Student: The target is an HTH cro/C1-type domain-containing protein from Alphaproteobacteria: MNQMRHIRTAILCISQKAMAEIVGRDQATISRWESGELDPSRREMERIRCHAMARGKPWDDAWFFDPPPAMADRKVVAA

The starting binder is a nanobody: QVQLQESGGGLVQAGGSLRLSCAASGNIEGINILGWYRQAPGKEREFVAAILRDGIAYYADSVKGRFTISRDNAKNTVYLQMNSLKPEDTAVYYCASGSHRYWGQGTQVTVSS

A model of the two together, with the target as the first chain:
Amino acid sequence: MNQMRHIRTAILCISQKAMAEIVGRDQATISRWESGELDPSRREMERIRCHAMARGKPWDDAWFFDPPPAMADRKVVAA
Amino acid sequence: QVQLQESGGGLVQAGGSLRLSCAASGNIEGINILGWYRQAPGKEREFVAAILRDGIAYYADSVKGRFTISRDNAKNTVYLQMNSLKPEDTAVYYCASGSHRYWGQGTQVTVSS
Repeated sequence: MNQMRHIRTAILCISQKAMAEIVGRDQATISRWESGELDPSRREMERIRCHAMARGKPWDDAWFFDPPPAMADRKVVAA
Repeated sequence: QVQLQESGGGLVQAGGSLRLSCAASGNIEGINILGWYRQAPGKEREFVAAILRDGIAYYADSVKGRFTISRDNAKNTVYLQMNSLKPEDTAVYYCASGSHRYWGQGTQVTVSS
């Protein structure tokens, strides 16, 4: 699970469709973020932050870059 | 189909400086974010710094003010300038894409006291 999927499902608890509406993209784009095919843009990252903050949720931009919390201990491997 | 190649690691005394490079090649059209991560022996891999294609950079608190990330989009290369190095900065440093799908092989940085 990459960090974009973790943000959507565990932190914001929203559907891919809802995330797409927040950032002004389509659901296919969100799926591509979560597969690692595509990175979000700075503007899309800013929209996610603004959405979370408007709901009173604490937010840390480092969450876009931190590894997801381990559900199981995994070693990072070179691609 | 992306390759990331780190270079610039080595041995340096505390207080010294090193500059790491990460050259990206292959099908990089979807890659907006490149970053540096590090792993010390017996520890989990941790975030160090990341930079977006437009040049905006993000840093872990432990390196703010000491490390600077930059990129040269024409060469598809990202740099990490590490100043005021401390023994706790000793680790293997990895370049990675924002999604963590693509990783380099790592370059060792050792900071002696």

With each chain numbered sequentially, where do the two meet?

Tutor: All structures and binding effects here are evaluated in silico, not measured. The nanobody's CDR1 meets a target loop at Asp39 and Pro40, while CDR2 lies against the target's helical residues Arg42 and Phe65. CDR3 reaches target Gln3, Gly36 and Pro67, and the binder's framework residues Tyr37 and Phe47 also touch Phe65. Each step is compared with the working design, meaning the best one so far.

Student: What does Y58A, in CDR2, do?

Tutor: It is predicted to bind far worse. The binder's Tyr58 rests against target Phe65, and with alanine the complex has no reliable predicted arrangement. A methyl group probably cannot replace the broad surface of an aromatic ring. Tyrosine stays.

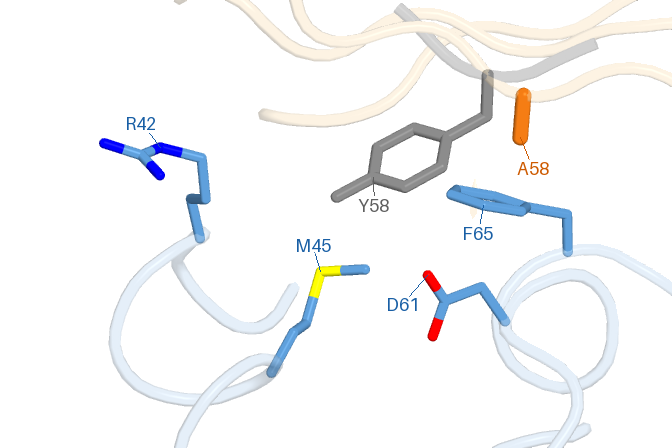
Y58A is shown with the old side chain in gray, the new one in orange, and target Arg42, Met45, Asp61 and Phe65 in blue. Only one of the repeated predictions is pictured each time, with dashes for its possible hydrogen bonds; the text goes by what most predictions agree on, which may be fewer bonds.

Student: And S99K, in CDR3?

Tutor: That underperforms in silico and is dropped. The binder's small Ser99 fits against target Gly36, whereas the lysine variant cannot be placed with confidence. A long, charged side chain may be hard to accommodate so near the target's backbone.

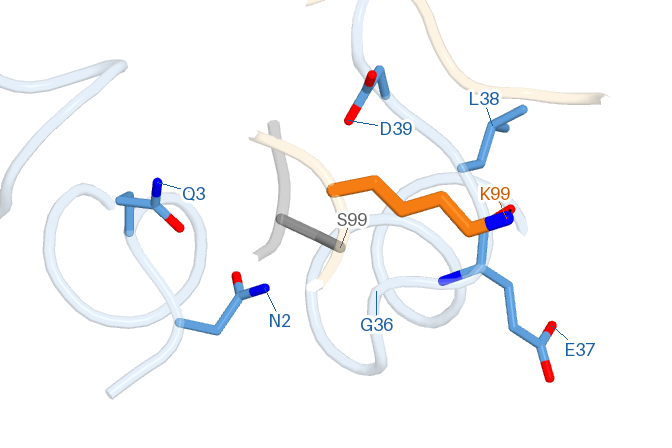
S99K is shown with target Asn2, Gln3, Gly36 and Asp39.

Student: How does D54L fare in CDR2?

Tutor: It is expected to be a weaker binder, so Asp54 remains. That aspartate forms a salt bridge with target Arg42. Leucine has a similar branched shape but no charge, and losing the pairing is the likely cost, although the variant's pose is too uncertain to inspect.

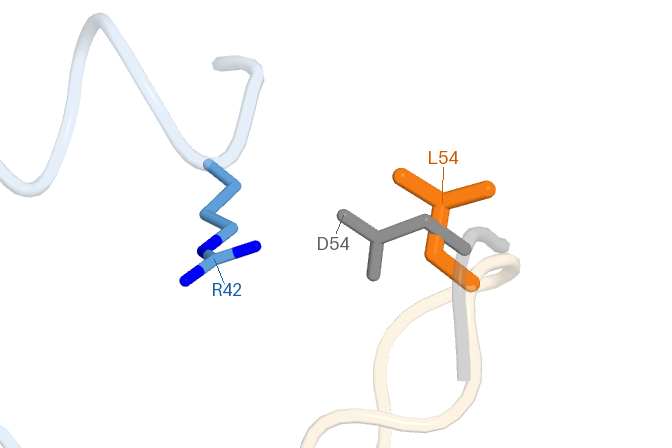
D54L appears beside target Arg42.

Student: What about L52G, in the same loop?

Tutor: It underperforms by a wide margin in silico. The binder's Leu52 touches both Arg42 and Phe65 on the target, and no dependable pose emerges with glycine. Removing the side chain presumably leaves a gap between them and may loosen the loop. Leucine is retained.

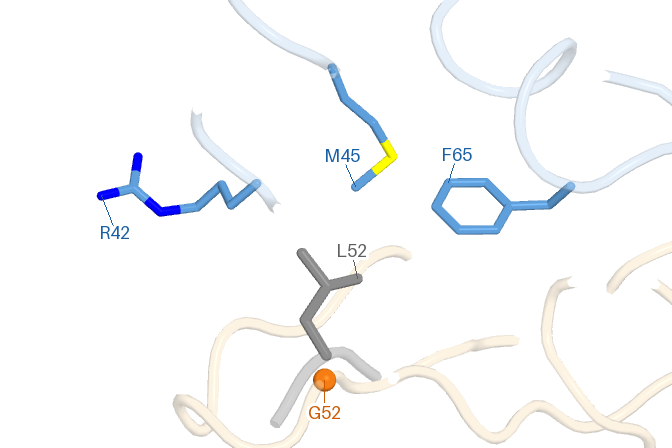
L52G is drawn with target Arg42, Met45 and Phe65.

Student: What happens with H100S, in CDR3?

Tutor: Predicted binding is about the same. The binder's His100 hydrogen-bonds to the backbone of target Phe65 and leans on Pro67. Serine instead bonds to target Gln3, while binder Phe47 gains a contact with target Asp66. These gains may offset the losses, and the working design keeps histidine.

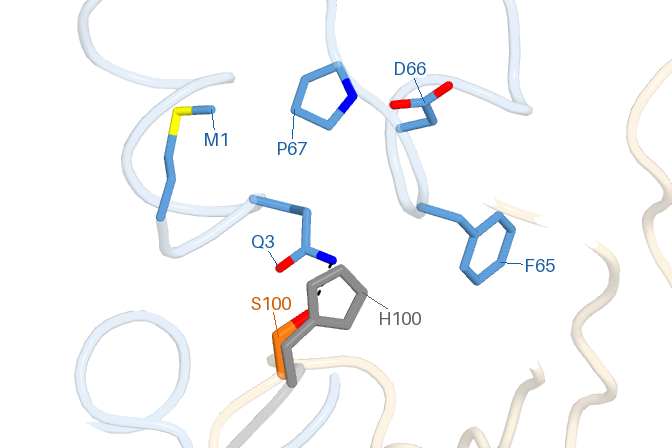
H100S is shown among target Gln3, Phe65, Asp66 and Pro67.

Student: And I56R, in CDR2?

Tutor: It outperforms the starting sequence in silico and becomes the working design. The binder's Ile56 lies against target Arg42, and arginine keeps that contact while bringing two positive charges close together. That would ordinarily be unfavorable, so the contacts do not readily explain the gain. Perhaps the larger side chain offers more packing surface.

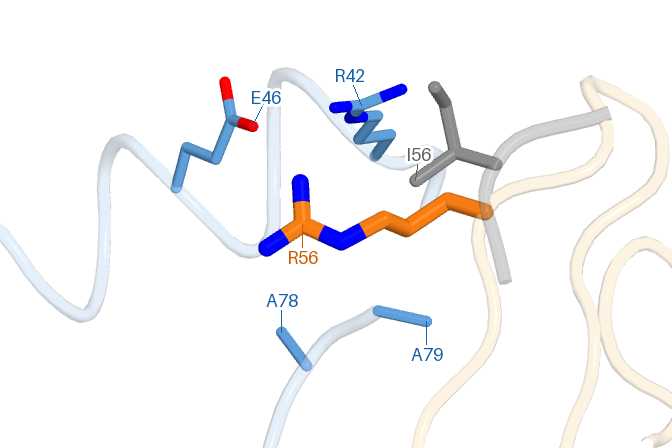
I56R appears with target Arg42, Glu46, Ala78 and Ala79.

Student: With Arg56 in place, what does G98S do in CDR3?

Tutor: It makes little difference in silico, and Gly98 stays. Both residues use their backbone to hydrogen-bond to target Gln3. Serine adds a bond to target Asp39, but neighboring Ser99 loses those it makes to target Gly36 and Asp39 in the working design. It looks like an even exchange.

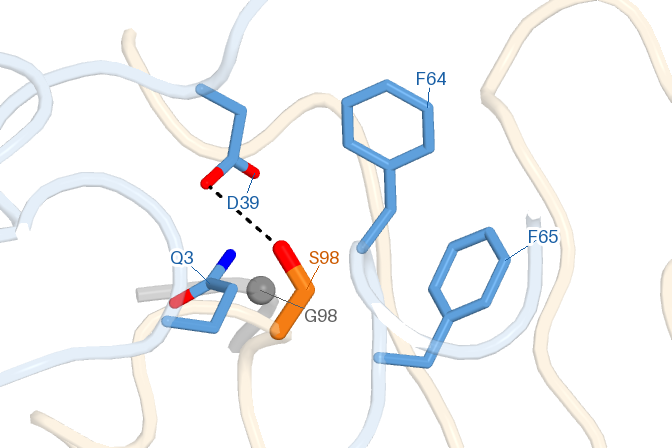
G98S is drawn with target Gln3, Asp39, Phe64 and Phe65.

Student: Returning to position 56, how does R56Y compare?

Tutor: The two are predicted to bind about equally, so Arg56 is kept. Tyrosine still lies against target Arg42, without the like charge, though the binder shifts its pose. Since a neutral ring matches arginine, the advantage over isoleucine may come from size or a flat end group rather than charge.

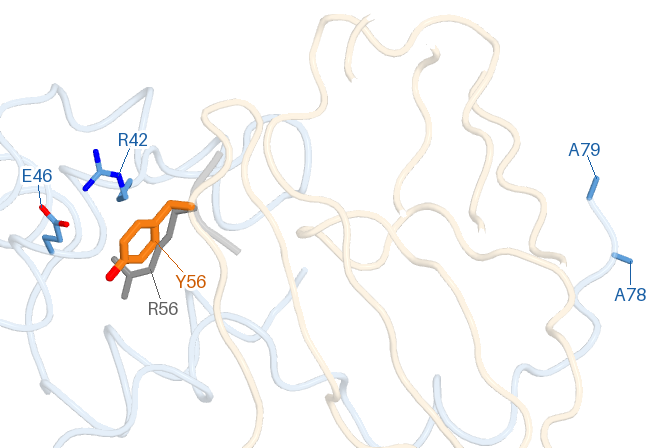
R56Y is shown with target Arg42, Glu46, Ala78 and Ala79.

Student: What comes of S99D, in CDR3?

Tutor: A much weaker binder is expected, and the change is discarded. In the working design, Ser99 touches target Gly36 and hydrogen-bonds to its backbone, while its own backbone bonds to target Asp39. The aspartate variant has no trustworthy pose. Repulsion from target Glu37 and Asp39 could contribute, but lysine also fares poorly, suggesting a tight spot that suits neither charged residue.

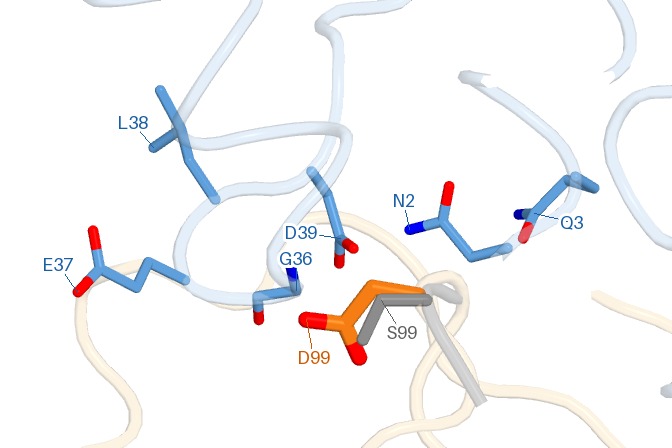
S99D is laid onto the earlier design's pose, with target Gly36, Glu37, Leu38 and Asp39.

Student: And Y59F, in CDR2?

Tutor: Computed binding is essentially unchanged. Neither tyrosine nor phenylalanine at this binder position makes a lasting contact with the target, so the hydroxyl apparently matters little to the interface. Tyr59 remains.

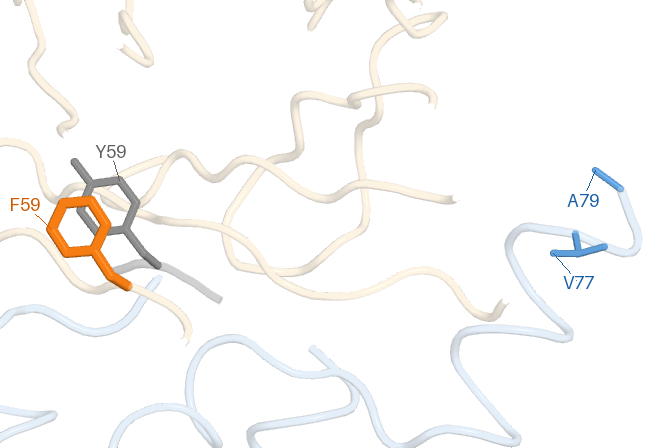
Y59F appears with target Val77 and Ala79.

Student: How about I33V, in CDR1?

Tutor: It is predicted to bind worse. The binder's Ile33 touches target Asp39, Pro40 and Phe65, with a backbone hydrogen bond to Asp39. Valine, one carbon smaller, keeps all of this except the Pro40 contact. Target Met45 also trades contact with binder Tyr58 for Leu52. Isoleucine seems to fill this space better, and it stays.

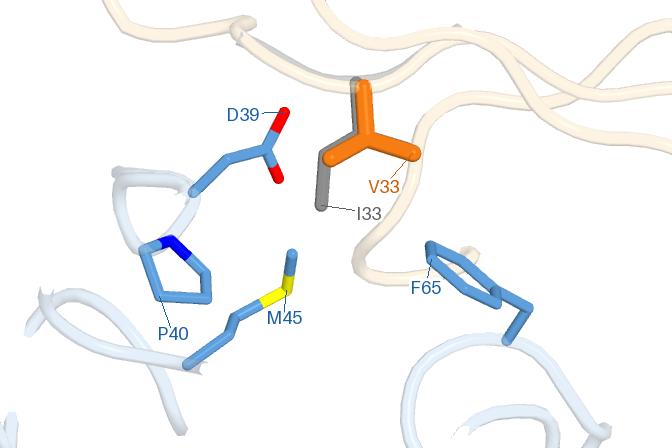
I33V is drawn with target Asp39, Pro40, Met45 and Phe65.

Student: What does Y58E do, back in CDR2?

Tutor: It underperforms heavily in silico and is set aside. The working design's Tyr58 lies across target Met45, Asp61 and Phe65, whereas glutamate leaves the binder's placement uncertain. A carboxylate is probably a poor partner for two nonpolar side chains and another acid, quite apart from the missing ring.

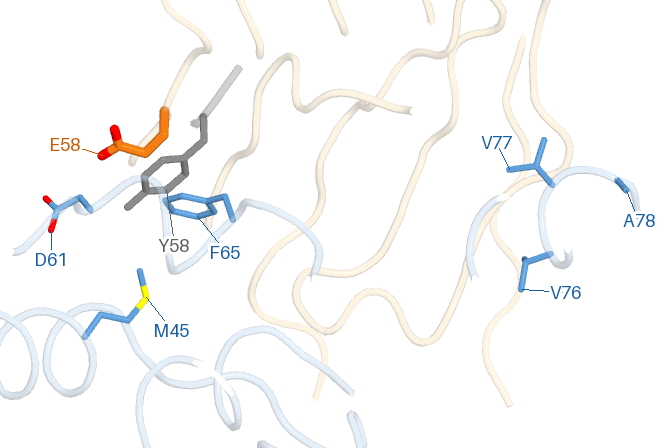
Y58E is shown with target Met45, Asp61, Phe65 and Val76.

Student: And G98T, in CDR3?

Tutor: This variant is expected to be a weaker binder, so glycine is retained. Threonine preserves the backbone bond to target Gln3 and adds contact with Phe65. However, binder Ile33 loses contact with target Pro40, and binder Ser99 loses its bonds to Gly36 and Asp39. G98S sheds those same bonds without a net penalty, so threonine's branching may be crowding its neighbors, with no new Asp39 bond to compensate.

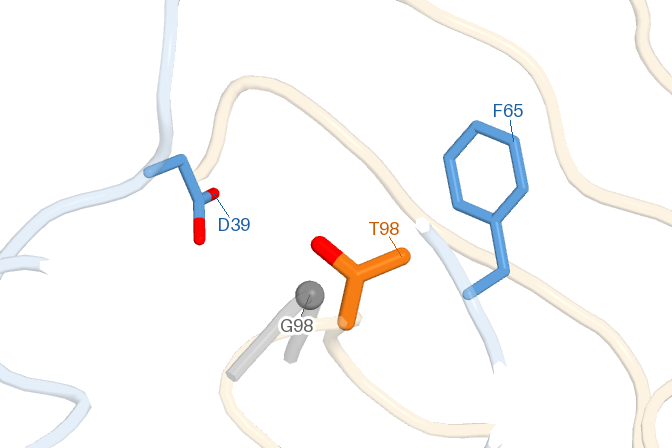
G98T appears with target Asp39 and Phe65.

Student: How does Y58T fare?

Tutor: Far worse binding is predicted, and Tyr58 stays. With threonine there is no convincing pose to show what replaces the ring against target Met45, Asp61 and Phe65. Alanine, glutamate and threonine differ chemically yet all cost a great deal, which points to the large aromatic side chain as the missing feature.

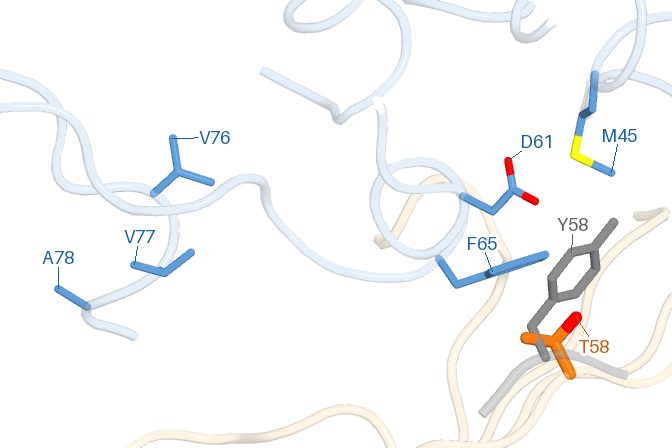
Y58T is drawn with target Met45, Asp61, Phe65 and Val76.

Student: What about S99G, in CDR3?

Tutor: It is predicted to bind better, and joins I56R in the working design. Glycine gives up serine's contacts with target Gly36, keeps the backbone hydrogen bond to Asp39 and adds one to Asn2. Binder Ile33 loses its contact with target Pro40, so that contact is evidently dispensable here. Taken with the lysine and aspartate steps, this suggests that position 99 works through its backbone, which glycine may let settle more freely against the target.

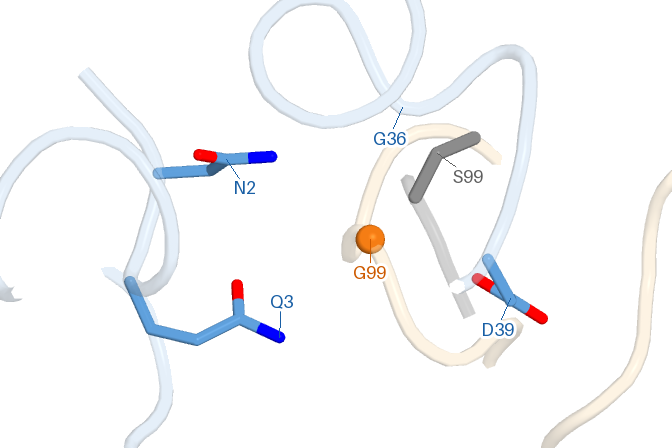
S99G is shown with target Asn2, Gln3, Gly36 and Asp39.

Student: What does N32E do in CDR1?

Tutor: It greatly underperforms in silico and is not carried forward. The binder's Asn32 touches target Asp39, bonds to it through the backbone, and also hydrogen-bonds to the backbone of target Pro40. Glutamate keeps the Asp39 contacts but loses the Pro40 bond, while binder Leu52 gains contact with target Phe65. The likely trouble is replacing an amide that can donate a hydrogen bond with a carboxylate that cannot, right beside another acid.

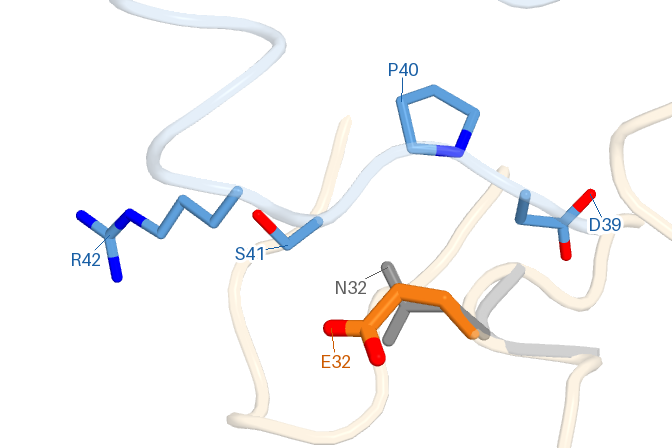
N32E appears with target Asp39, Pro40, Ser41 and Arg42.

Student: And L52I, in CDR2?

Tutor: Expect a weaker binder, so Leu52 is kept. In the working design leucine touches target Arg42, and isoleucine touches both Arg42 and Met45. The contacts alone do not explain the decline. Together with L52G, it suggests that both bulk and branching pattern matter here.

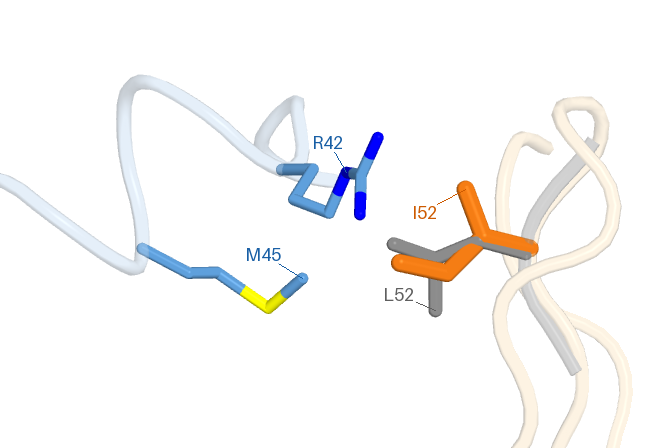
L52I is drawn with target Arg42 and Met45.

Student: How does G30F, in CDR1, compare?

Tutor: It comes out about level in silico, and Gly30 remains. Glycine makes a backbone-to-backbone hydrogen bond with target Asp39, whereas phenylalanine only grazes Glu37 and Asp39. Elsewhere, binder Phe47 gains contact with target Ala62, and binder His100 stops packing against target Asp66. The ring seems tolerated without offering an advantage.

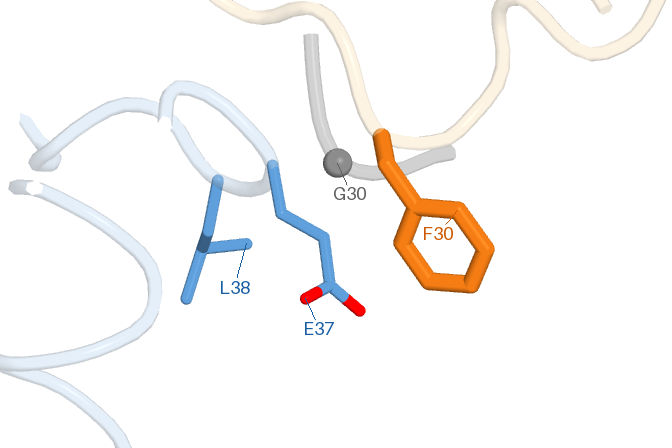
G30F is shown beside target Glu37 and Leu38.

Student: Which design is best overall?

Tutor: The one carrying I56R/S99G: QVQLQESGGGLVQAGGSLRLSCAASGNIEGINILGWYRQAPGKEREFVAAILRDGRAYYADSVKGRFTISRDNAKNTVYLQMNSLKPEDTAVYYCASGGHRYWGQGTQVTVSS

It is predicted to bind far better than the start, with moderate confidence in the modelled interface.

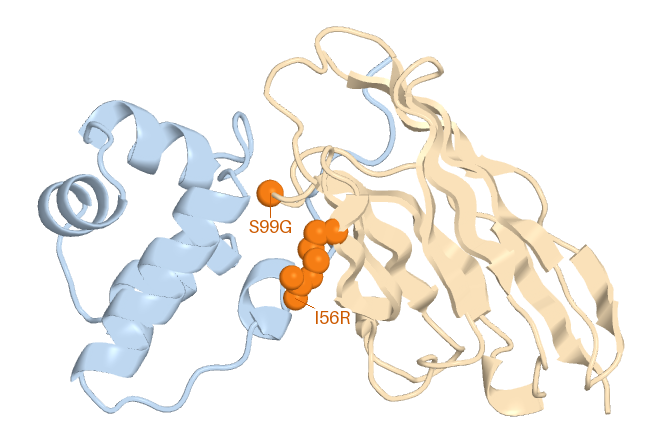
The whole final complex is shown with the target in pale blue, the binder in pale orange and the side chains that differ from the start as orange spheres.

Student: So what does this target want from a binder?

Tutor: The predictions favor nonpolar and aromatic cover for target Phe65 and Met45, notably the binder's Tyr58, with isoleucine preferred to valine at 33. Binder Tyr37, Phe47 and Ala50 also line this patch, though no step tests them. Around target Arg42, they favor the binder's Leu52, an acidic Asp54, and a large side chain at 56, either arginine or tyrosine.

Along the target's Asp39 loop and its Asn2 and Gln3, they favor hydrogen bonds involving backbone atoms, supplied by the binder's Asn32 and by small residues in CDR3: glycine or serine at 98 and glycine at 99. Binder positions 30, 59 and 100 each tolerate the one substitute tried.

The predictions argue against removing the ring at 58, replacing Leu52 with glycine or isoleucine, giving up the salt bridge at 54, or branching at 98. They also disfavor an acid at 32 and either charge at 99, where the binder runs close to the target's acidic loop.